Client: The target is tail completion protein gp17 from Wohlfahrtiimonas chitiniclastica. Its site mixes charged side chains, exposed backbone and hydrophobic patches. How does an antibody Fv cover the greasy parts while giving the polar groups partners to replace water?

The target sequence is: MNQLIFNLFYQDDELKKLLTHKGMPQIFSGGLAPLDGALPYVTWQIISKVPTQTMGNQTKNNRSRIQFDIYSSDERQALQIQKLFNQRLERIGYVLRSAGPMREPETKHYRISQDVSFITGDLYE

The starting Fv is: VH: QVQLQQWGAGLLKPSETLSLTCAVYGGSIISALWSWIRQPPGKGLEWIGEITRSLAIYYNPSLKSRVTMSVDTSKNQFSLKVSSVTAADTAVYFCARIHLDMRGMDVWGKGTTVTVSS VL: QSVLTQPPSASGTPGQRVSISCSGSSSELASLDVWWYQQLPGTAPKLLIFYNNNRPSGVPDRFSGSKSGTSASLAISGLRSEDEADYYCAAFPPSLSAHVFGTGTKVTVL

Predicted starting complex, target first:
């Protein structure tokens, strides 16, 4: 999963430009965030994995539901990242829901939250 | 079930513009991804481009400068144009649906034979 | 160049098992999940296998796909005369944001 997400996003020159800080990709798994508080960044986490029963008579594949969260201090930048992100995501998965931009009460940063569905084979387990 | 019908001019002269249209029946164009593929005589398949559910368009990098794809959601149709054609553009052109879960081209048009005169 | 290489031909007699390999020219391409298409003479391709080893509804179970490391293959067991066709593997390298088709294999039933 991590390698697929990285290859998908870091191959887009515009996303790479927006999501690189001090030479480091600003795409994090789970509850991780940049230690220095750098913005913008994206987090992702697996919400569920379900064996694909509608894809055939063998269940070597999983339908994964993944939550992506986009954080930015700038609302327009968050929307720009979302647009570029969705254009790439739609090639391999589909957006189930989207919420935001929302202003986080504690940090005052903008957040966009999206759930995405992928089908994954054994190779990306 | 989704079915695709495709049409367009089959005989072109060099430097003309190829124009093909694919109509979607039995489903909405916004419910899947849509693709054009070509096959030169006696040769393999070449992917041309894809329209996503958000109507974003991606092209084969090797064809990108000469290819334009478009979608008309009100007519449930999508189209291909190839500018400045040469004999190398002679092929059977297919439209196809990319299934959201299988991520494969699971419904195809019957093909349109395009010949560019030498 | 991003190329999925297949043998140009394969053959067998009715009832035999035929296997077709698919290998990528780059490390990314070789590591990707693979799709397979069947193209009967004079027709459009048909999706045969998706995500290495899954069959769409209506594809007979004598068609099977596999991938071990960087080696992908399609197998046809119980070969029939109607299986005489061209077969293409395909992949989607995220770095190119493009579909890549294999070079194709003509299967002949002797």
């Amino acid at each position: 999963m991590n390698q697929l997400i990285f290859n998908l996003f870091y191959q887009d020159d515009e996303l790479k430009k927006l999501l690189t800080h001090k030479g480091m990709p600003q795409i994090f798994s789970g509850g991780l965030a940049p230690l220095d508080g750098a913005l913008p960044y994206v987090t992702w986490q697996i919400i569920s994995k379900v064996p694909t029963q509608t894809m055939g008579n063998q269940t070597k594949n999983n339908r994964s539901r993944i939550q992506f969260d986009i954080y930015s201090s700038d609302e327009r930048q968050a929307l720009q990242i979302q647009k570029l992100f969705n254009q790439r995501l739609e090639r391999i998965g589909y957006v189930l829901r989207s919420a935001g931009p929302m202003r986080e009460p504690e940090t005052k940063h903008y957040r966009i939250s999206q759930d995405v569905s992928f089908i994954t084979g054994d190779l990306y387990e | 079930q989704v079915q695709l019908q495709q049409w367009g001019a089959g005989l072109l002269k060099p430097s003309e513009t190829l124009s093909l249209t694919c109509a979607v029946y039995g489903g909405s164009i916004i419910s899947a991804l849509w693709s054009w593929i070509r096959q030169p005589p006696g040769k393999g398949l070449e992917w041309i481009g894809e329209i996503t559910r958000s109507l974003a368009i991606y092209y084969n990098p090797s064809l990108k400068s000469r290819v334009t794809m478009s979608v008309d959601t009100s007519k449930n149709q999508f189209s291909l144009k190839v500018s400045s054609v040469t004999a190398a553009d002679t092929a059977v052109y297919f439209c196809a649906r990319i299934h959201l879960d299988m991520r494969g081209m699971d419904v195809w048009g019957k093909g349109t034979t395009v010949t560019v005169s030498s | 160049q991003s190329v999925l290489t297949q043998p140009p031909s394969a053959s067998g007699t009715p009832g035999q098992r035929v296997s077709i390999s698919c290998s990528g020219s780059s490390s990314e391409l070789a590591s990707l999940d693979v799709w397979w298409y069947q193209q009967l003479p004079g027709t459009a391709p048909k999706l045969l296998i998706f995500y290495n080893n899954n069959r769409p509804s209506g594809v007979p179970d004598r068609f099977s796909g596999s991938k071990s490391g960087t080696s992908a293959s399609l197998a046809i067991s119980g070969l029939r005369s109607e299986d005489e066709a061209d077969y293409y593997c395909a992949a989607f390298p995220p770095s190119l944001s493009a579909h890549v088709f294999g070079t194709g294999t003509k299967v002949t039933v002797l």

Consultant: Every verdict on binding here comes from a prediction, with structures and outcomes alike computed rather than measured. Numbering is sequential along each chain. Binder residues are marked heavy or light, and the rest are the target's. The template is the best design so far.

Client: Light Y51 lies against N61 and I119, hydrogen bonding to the latter's backbone, and light P94 touches N7. Do Y to L at position 51 and P to H at position 94 strengthen the binder's hold?

Consultant: Yes, predicted binding strengthens, and this becomes the template. Light L51 meets N61, T120 and G121, while light H94 reaches Q3 and N7. Heavy R53 also replaces heavy R103 in bonding to the backbone of E90 and G93. Broader coverage may help, but neither mutation can be credited alone.

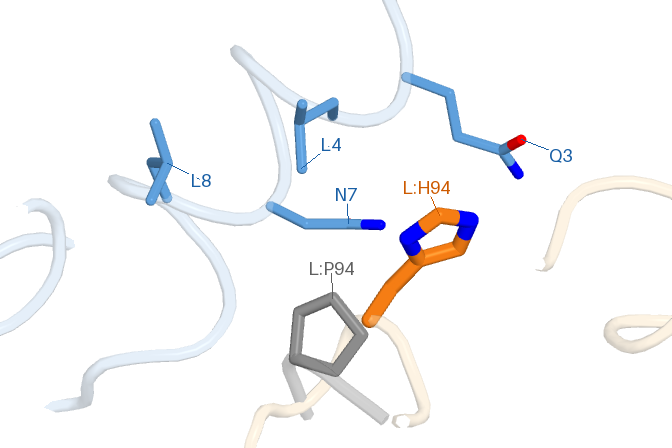
Light P to H at position 94 near target Q3, L4, N7 and L8, with the old side chain gray, the new orange and the target blue. In every panel, a dashed line is a polar contact in that particular model; some don't hold up in repeat predictions, and the text doesn't count them.

Client: Heavy T52 hydrogen bonds to E90, and heavy Y58 bonds to the Q87 backbone and leans on R91. How would T to V at position 52 and Y to F at position 58 change engagement?

Consultant: They greatly weaken predicted engagement, so the template stays. No reliable bound arrangement emerges. Each mutation removes a hydrogen-bonding hydroxyl, and either loss could be responsible.

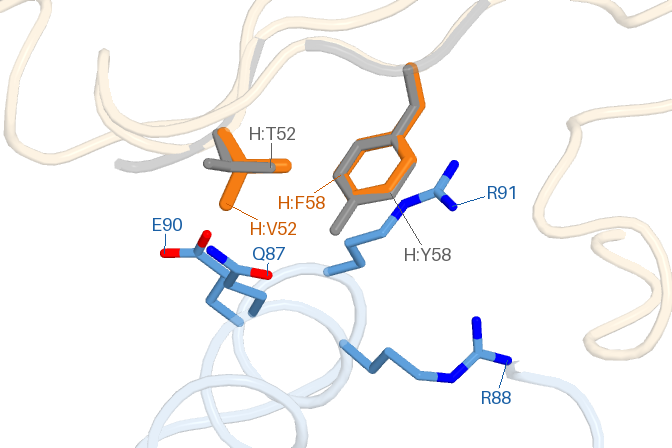
Heavy T to V at position 52 and Y to F at position 58, overlaid on the template's pose near target Q87, R88, E90 and R91.

Client: Heavy L33 touches R91, and light H94 touches Q3 and N7. With L to N at position 33 and H to Y at position 94, is binding tightened or loosened?

Consultant: Greatly tightened in the prediction, and both carry forward. Heavy N33 bonds to the E90 backbone, and light Y94 nestles against L4, N7, L8 and I92. Plausibly the amide satisfies exposed backbone while the larger ring covers a hydrophobic patch, though their shares are unknown.

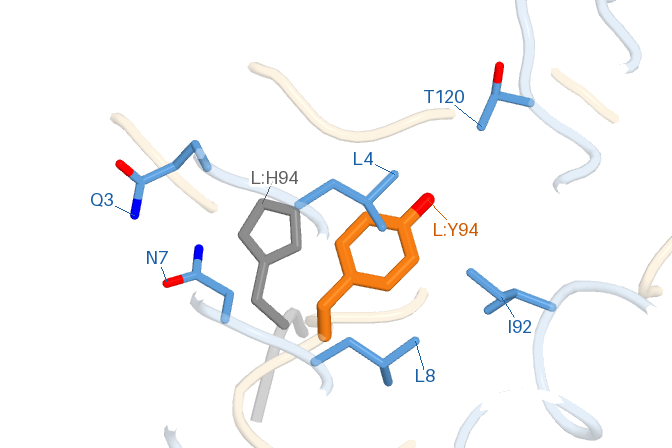
Light H to Y at position 94 near target L4, N7, L8 and I92.

Client: Heavy D101 forms a salt bridge with R63, and light S97 bonds to R88 and, through its own backbone, R91. Do D to E at position 101 and S to K at position 97 strengthen the hold?

Consultant: No, predicted binding stays roughly where it is, as does the template. Heavy E101 keeps the bridge. Light K97 gains L8 and a salt bridge with D12, but hydrogen bonds to R88 disappear, perhaps an even trade.

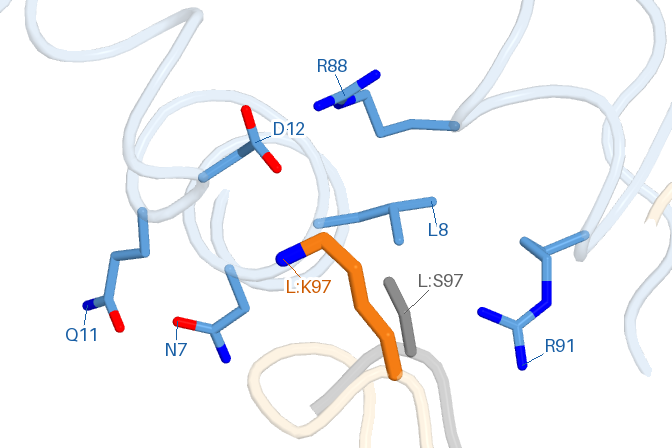
Light S to K at position 97 near target L8, D12, R88 and R91.

Client: Heavy Y58 now bonds to the backbone of Q87 and R88 and rests on R91. How would Y to F at position 58 alone change engagement?

Consultant: It strengthens modelled engagement and joins the template. Heavy F58 lies across Q87, R88 and R91, so the ring seems to matter more than the hydroxyl. That points to heavy V52 as the earlier pair's problem, although the template has since changed.

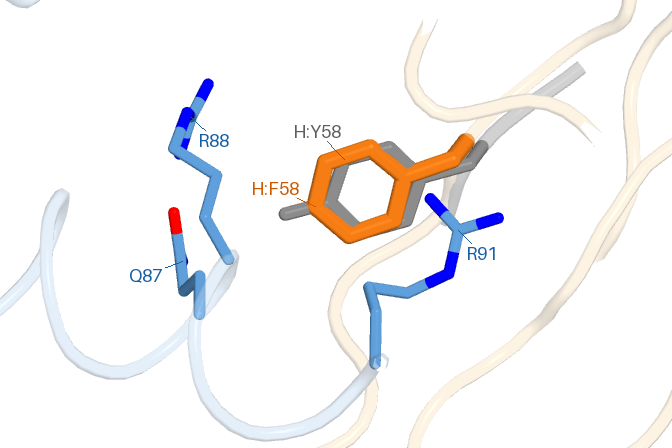
Heavy Y to F at position 58 near target Q87, R88 and R91.

Client: Light D33 bonds to the G121 backbone, and light Y94 covers L4, N7, L8 and I92. With D to F at position 33 and Y to F at position 94, is binding tightened or loosened?

Consultant: Loosened, by the look of the prediction, so neither is kept. Light F33 spreads over N61 and I119 through G121, but the binder shifts and light F94 lacks the L4 and L8 contacts. Either the lost bond or the thinner coverage could explain it.

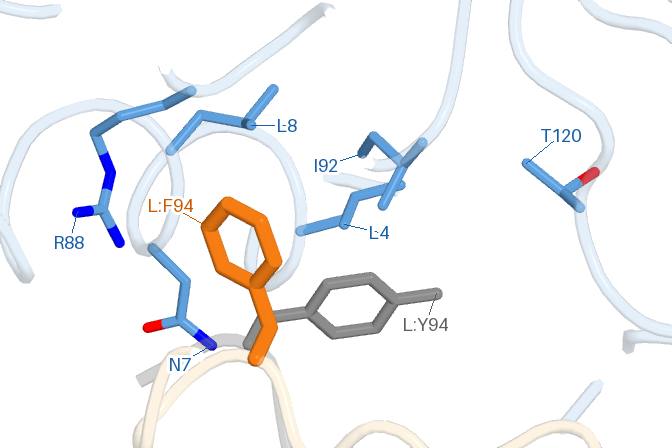
Light Y to F at position 94 near target L4, N7, L8 and I92.

Client: Light E28 hydrogen bonds to N7. Does E to Y at position 28 strengthen the hold?

Consultant: No, expected binding is about the same, and the template stands. The tyrosine finds no lasting partner, and light N54 lets go of N61, suggesting that both lost bonds are dispensable.

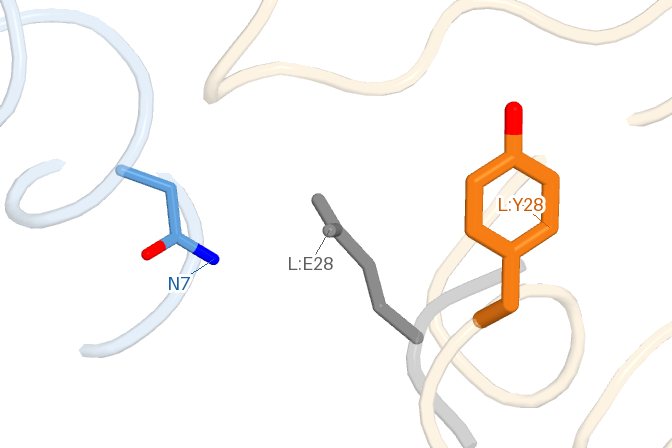
Light E to Y at position 28 near target N7.

Client: Heavy A56 touches Q87, and light D33 holds the G121 backbone. How would A to T at position 56 and D to L at position 33 change engagement?

Consultant: They weaken computed engagement and are dropped. Heavy T56 still touches Q87, and light L33 reaches T120 and E125, but the binder moves and light L51 loses T120 and G121. The aspartate may help position this edge of the interface.

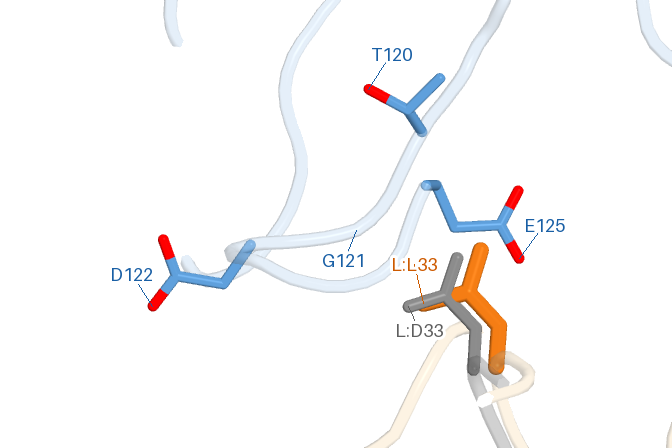
Light D to L at position 33 near target T120, G121, D122 and E125.

Client: Heavy D101 pairs with R63 and bonds to target Y94, while framework residue light F50 grazes N61. With D to I at position 101 and F to Y at position 50, is binding tightened or loosened?

Consultant: Seemingly neither, as modelled, so the template remains. Heavy I101 only brushes target R63, Y94 and I119, and light Y50 stays marginal. The salt bridge appears replaceable, unless something compensates, such as a new bond from light S97 to R91.

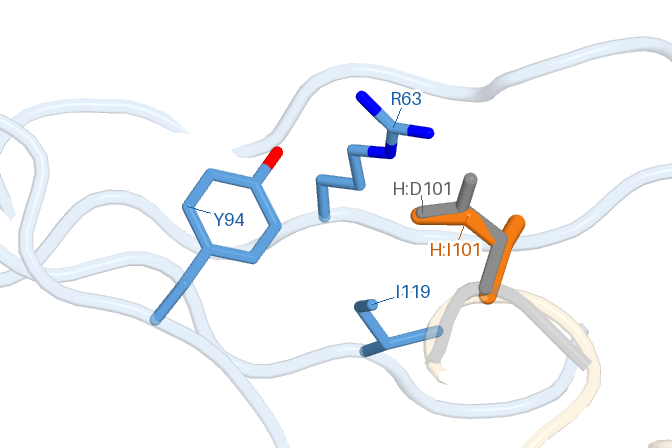
Heavy D to I at position 101 near target R63, Y94 and I119.

Client: Heavy N33 bonds to the E90 backbone, and light D33 to that of G121. Do heavy N to R at position 33 and light D to F at position 33 strengthen the hold?

Consultant: No, predicted binding gets much weaker, and the template stays. Heavy R33 bonds to the R91 backbone but brings positive charge beside that arginine. Light F33 meets N61, T120 and G121, the binder shifts, and heavy R53 loses E90 and G93. Repulsion is plausible, though every mutant replacing light D33 also shifts and fares worse.

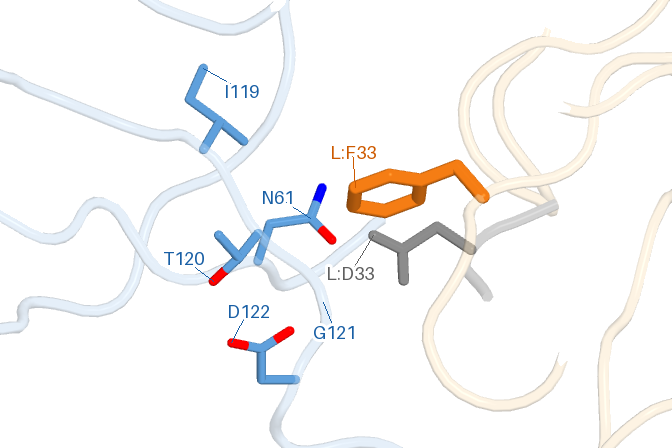
Light D to F at position 33 near target N61, T120 and G121.

Client: Light L51 contacts N61, T120 and G121, and light S95 touches N7. How would L to V at position 51 and S to D at position 95 change engagement?

Consultant: They sharply weaken predicted engagement, so neither carries forward. Light V51 keeps only T120, while light D95 meets Q11 and R88 in a shifted pose. Valine may be too short, or the new charge may displace its loop.

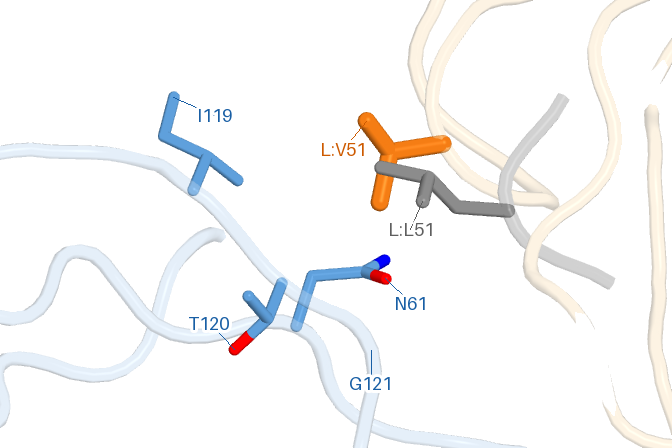
Light L to V at position 51 near target N61, I119, T120 and G121.

Client: Heavy S54 bonds to E90, and heavy D101 to target R63 and Y94. With S to R at position 54 and D to I at position 101, is binding tightened or loosened?

Consultant: Loosened, according to the prediction, and the template holds. Heavy R54 forms a salt bridge with E90, while heavy I101 skims R63 and I119. Since that isoleucine is tolerated in another pairing, suspicion falls on the arginine, perhaps too bulky among the residues surrounding E90.

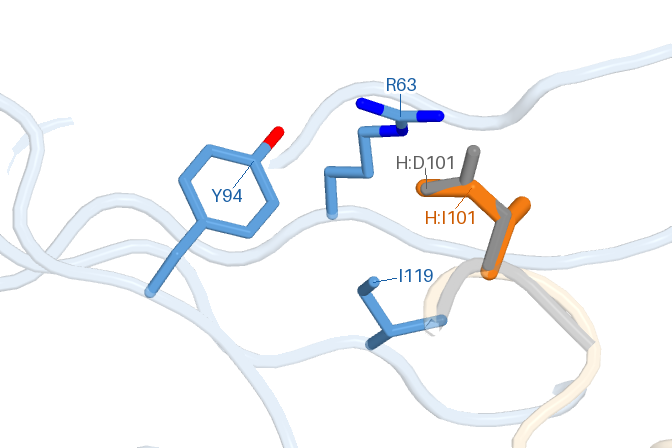
Heavy D to I at position 101 beside target R63, Y94 and I119.

Client: Heavy E50 forms a salt bridge with R91, and heavy T52 bonds to E90. Do E to W at position 50 and T to N at position 52 strengthen the hold?

Consultant: No, computed binding gets far weaker, leaving the template in place. The complex is too uncertain to read contacts from. Tryptophan removes a countercharge and adds bulk, a likely penalty, but both mutants replacing heavy T52 lack a dependable pose.

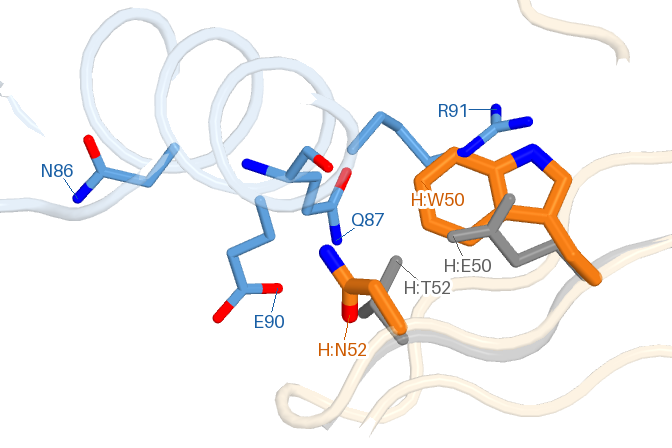
Heavy E to W at position 50 and T to N at position 52, overlaid on the template's pose near target N86, Q87, E90 and R91.

Client: Heavy S54 bonds to E90, and heavy F58 covers Q87, R88 and R91. How would S to T at position 54 and F to K at position 58 change engagement?

Consultant: They greatly weaken modelled engagement and are set aside. Heavy T54 keeps the E90 bond. Heavy K58 bridges to D12 but sits near R88, so repulsion and the missing ring are the likelier causes.

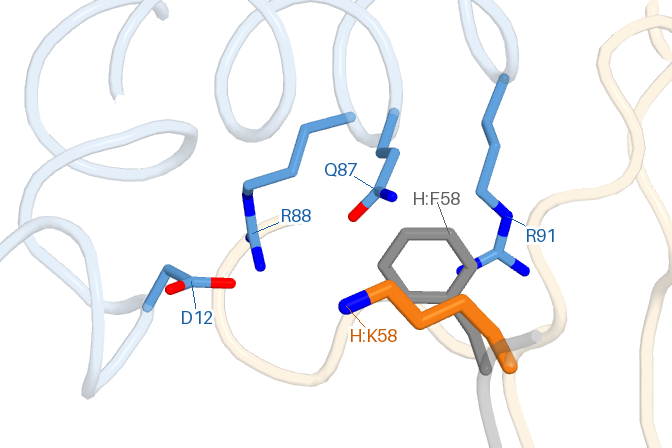
Heavy F to K at position 58 near target D12, Q87, R88 and R91.

Client: Heavy D101 engages target R63 and Y94, and light F92 rests on R91 and I92. With D to G at position 101 and F to Y at position 92, is binding tightened or loosened?

Consultant: Loosened, as predicted, so the template is unchanged. Light Y92 keeps its packing and adds a bond to R91, while heavy G101 scarcely reaches I119. Glycine may leave a gap or a floppier loop, or the hydroxyl may be costly to bury.

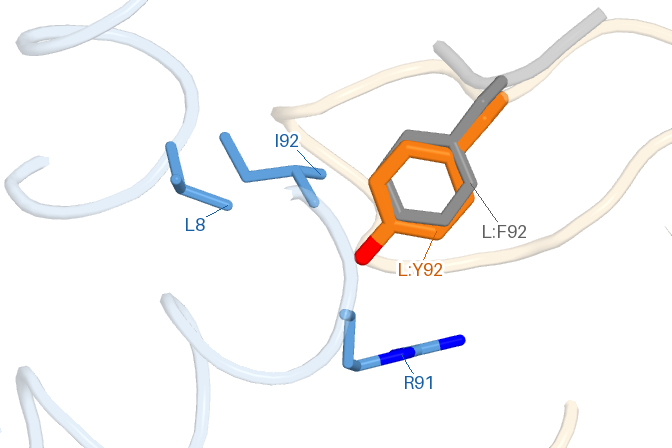
Light F to Y at position 92 near target L8, R91 and I92.

Client: Light N53 makes glancing contact with K60. Does N to Y at position 53 strengthen the hold?

Consultant: No, predicted binding stays about level, and the template is retained. The tyrosine lies against K60 and D122 and bonds to the latter. The contacts don't explain why this brings no gain.

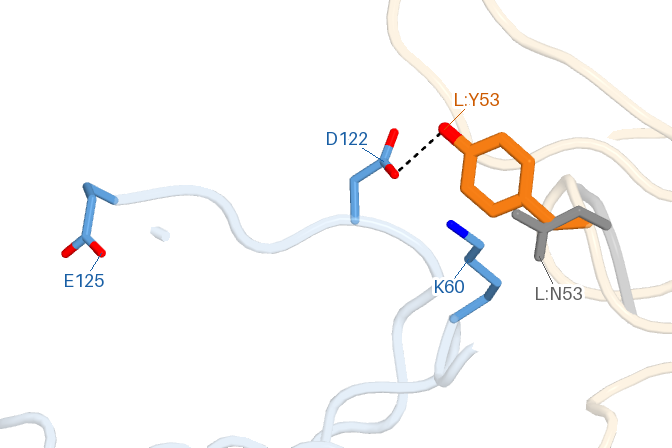
Light N to Y at position 53 near target K60, D122 and E125.

Client: Which design comes out best?

Consultant: The one with heavy L to N at position 33 and Y to F at position 58, plus light Y to L at position 51 and P to Y at position 94. It is predicted to bind far better than the start, with a confidently modelled interface.

Its sequence is: VH: QVQLQQWGAGLLKPSETLSLTCAVYGGSIISANWSWIRQPPGKGLEWIGEITRSLAIFYNPSLKSRVTMSVDTSKNQFSLKVSSVTAADTAVYFCARIHLDMRGMDVWGKGTTVTVSS VL: QSVLTQPPSASGTPGQRVSISCSGSSSELASLDVWWYQQLPGTAPKLLIFLNNNRPSGVPDRFSGSKSGTSASLAISGLRSEDEADYYCAAFPYSLSAHVFGTGTKVTVL

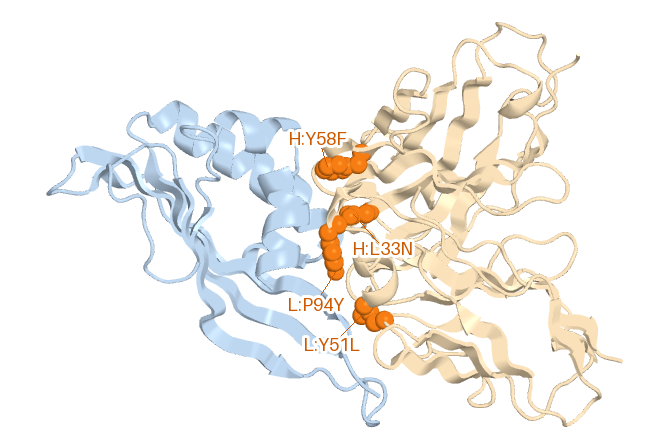
The whole final complex, with the target pale blue, the binder pale orange and side chains that differ from the start as orange spheres.

Client: So what does this target want from a binder?

Consultant: The predictions favor an interface centered on E90 and R91. Around E90 they favor compact hydrogen-bonding residues, heavy N33, T52 and S54, with heavy R53 reaching the backbone. For R91 they favor an acid, heavy E50, and aromatic rings, heavy F58 and light F92. On the flanks, they favor light Y94 over L4, L8 and I92, and light L51 and D33 beside G121.

Much of this rests on paired mutations, but the predictions argue against positive charge at heavy positions 33 and 58, replacing heavy T52, hydrophobic residues at light position 33 and shortening light L51. An added salt bridge or peripheral contact is no guarantee of better predicted binding.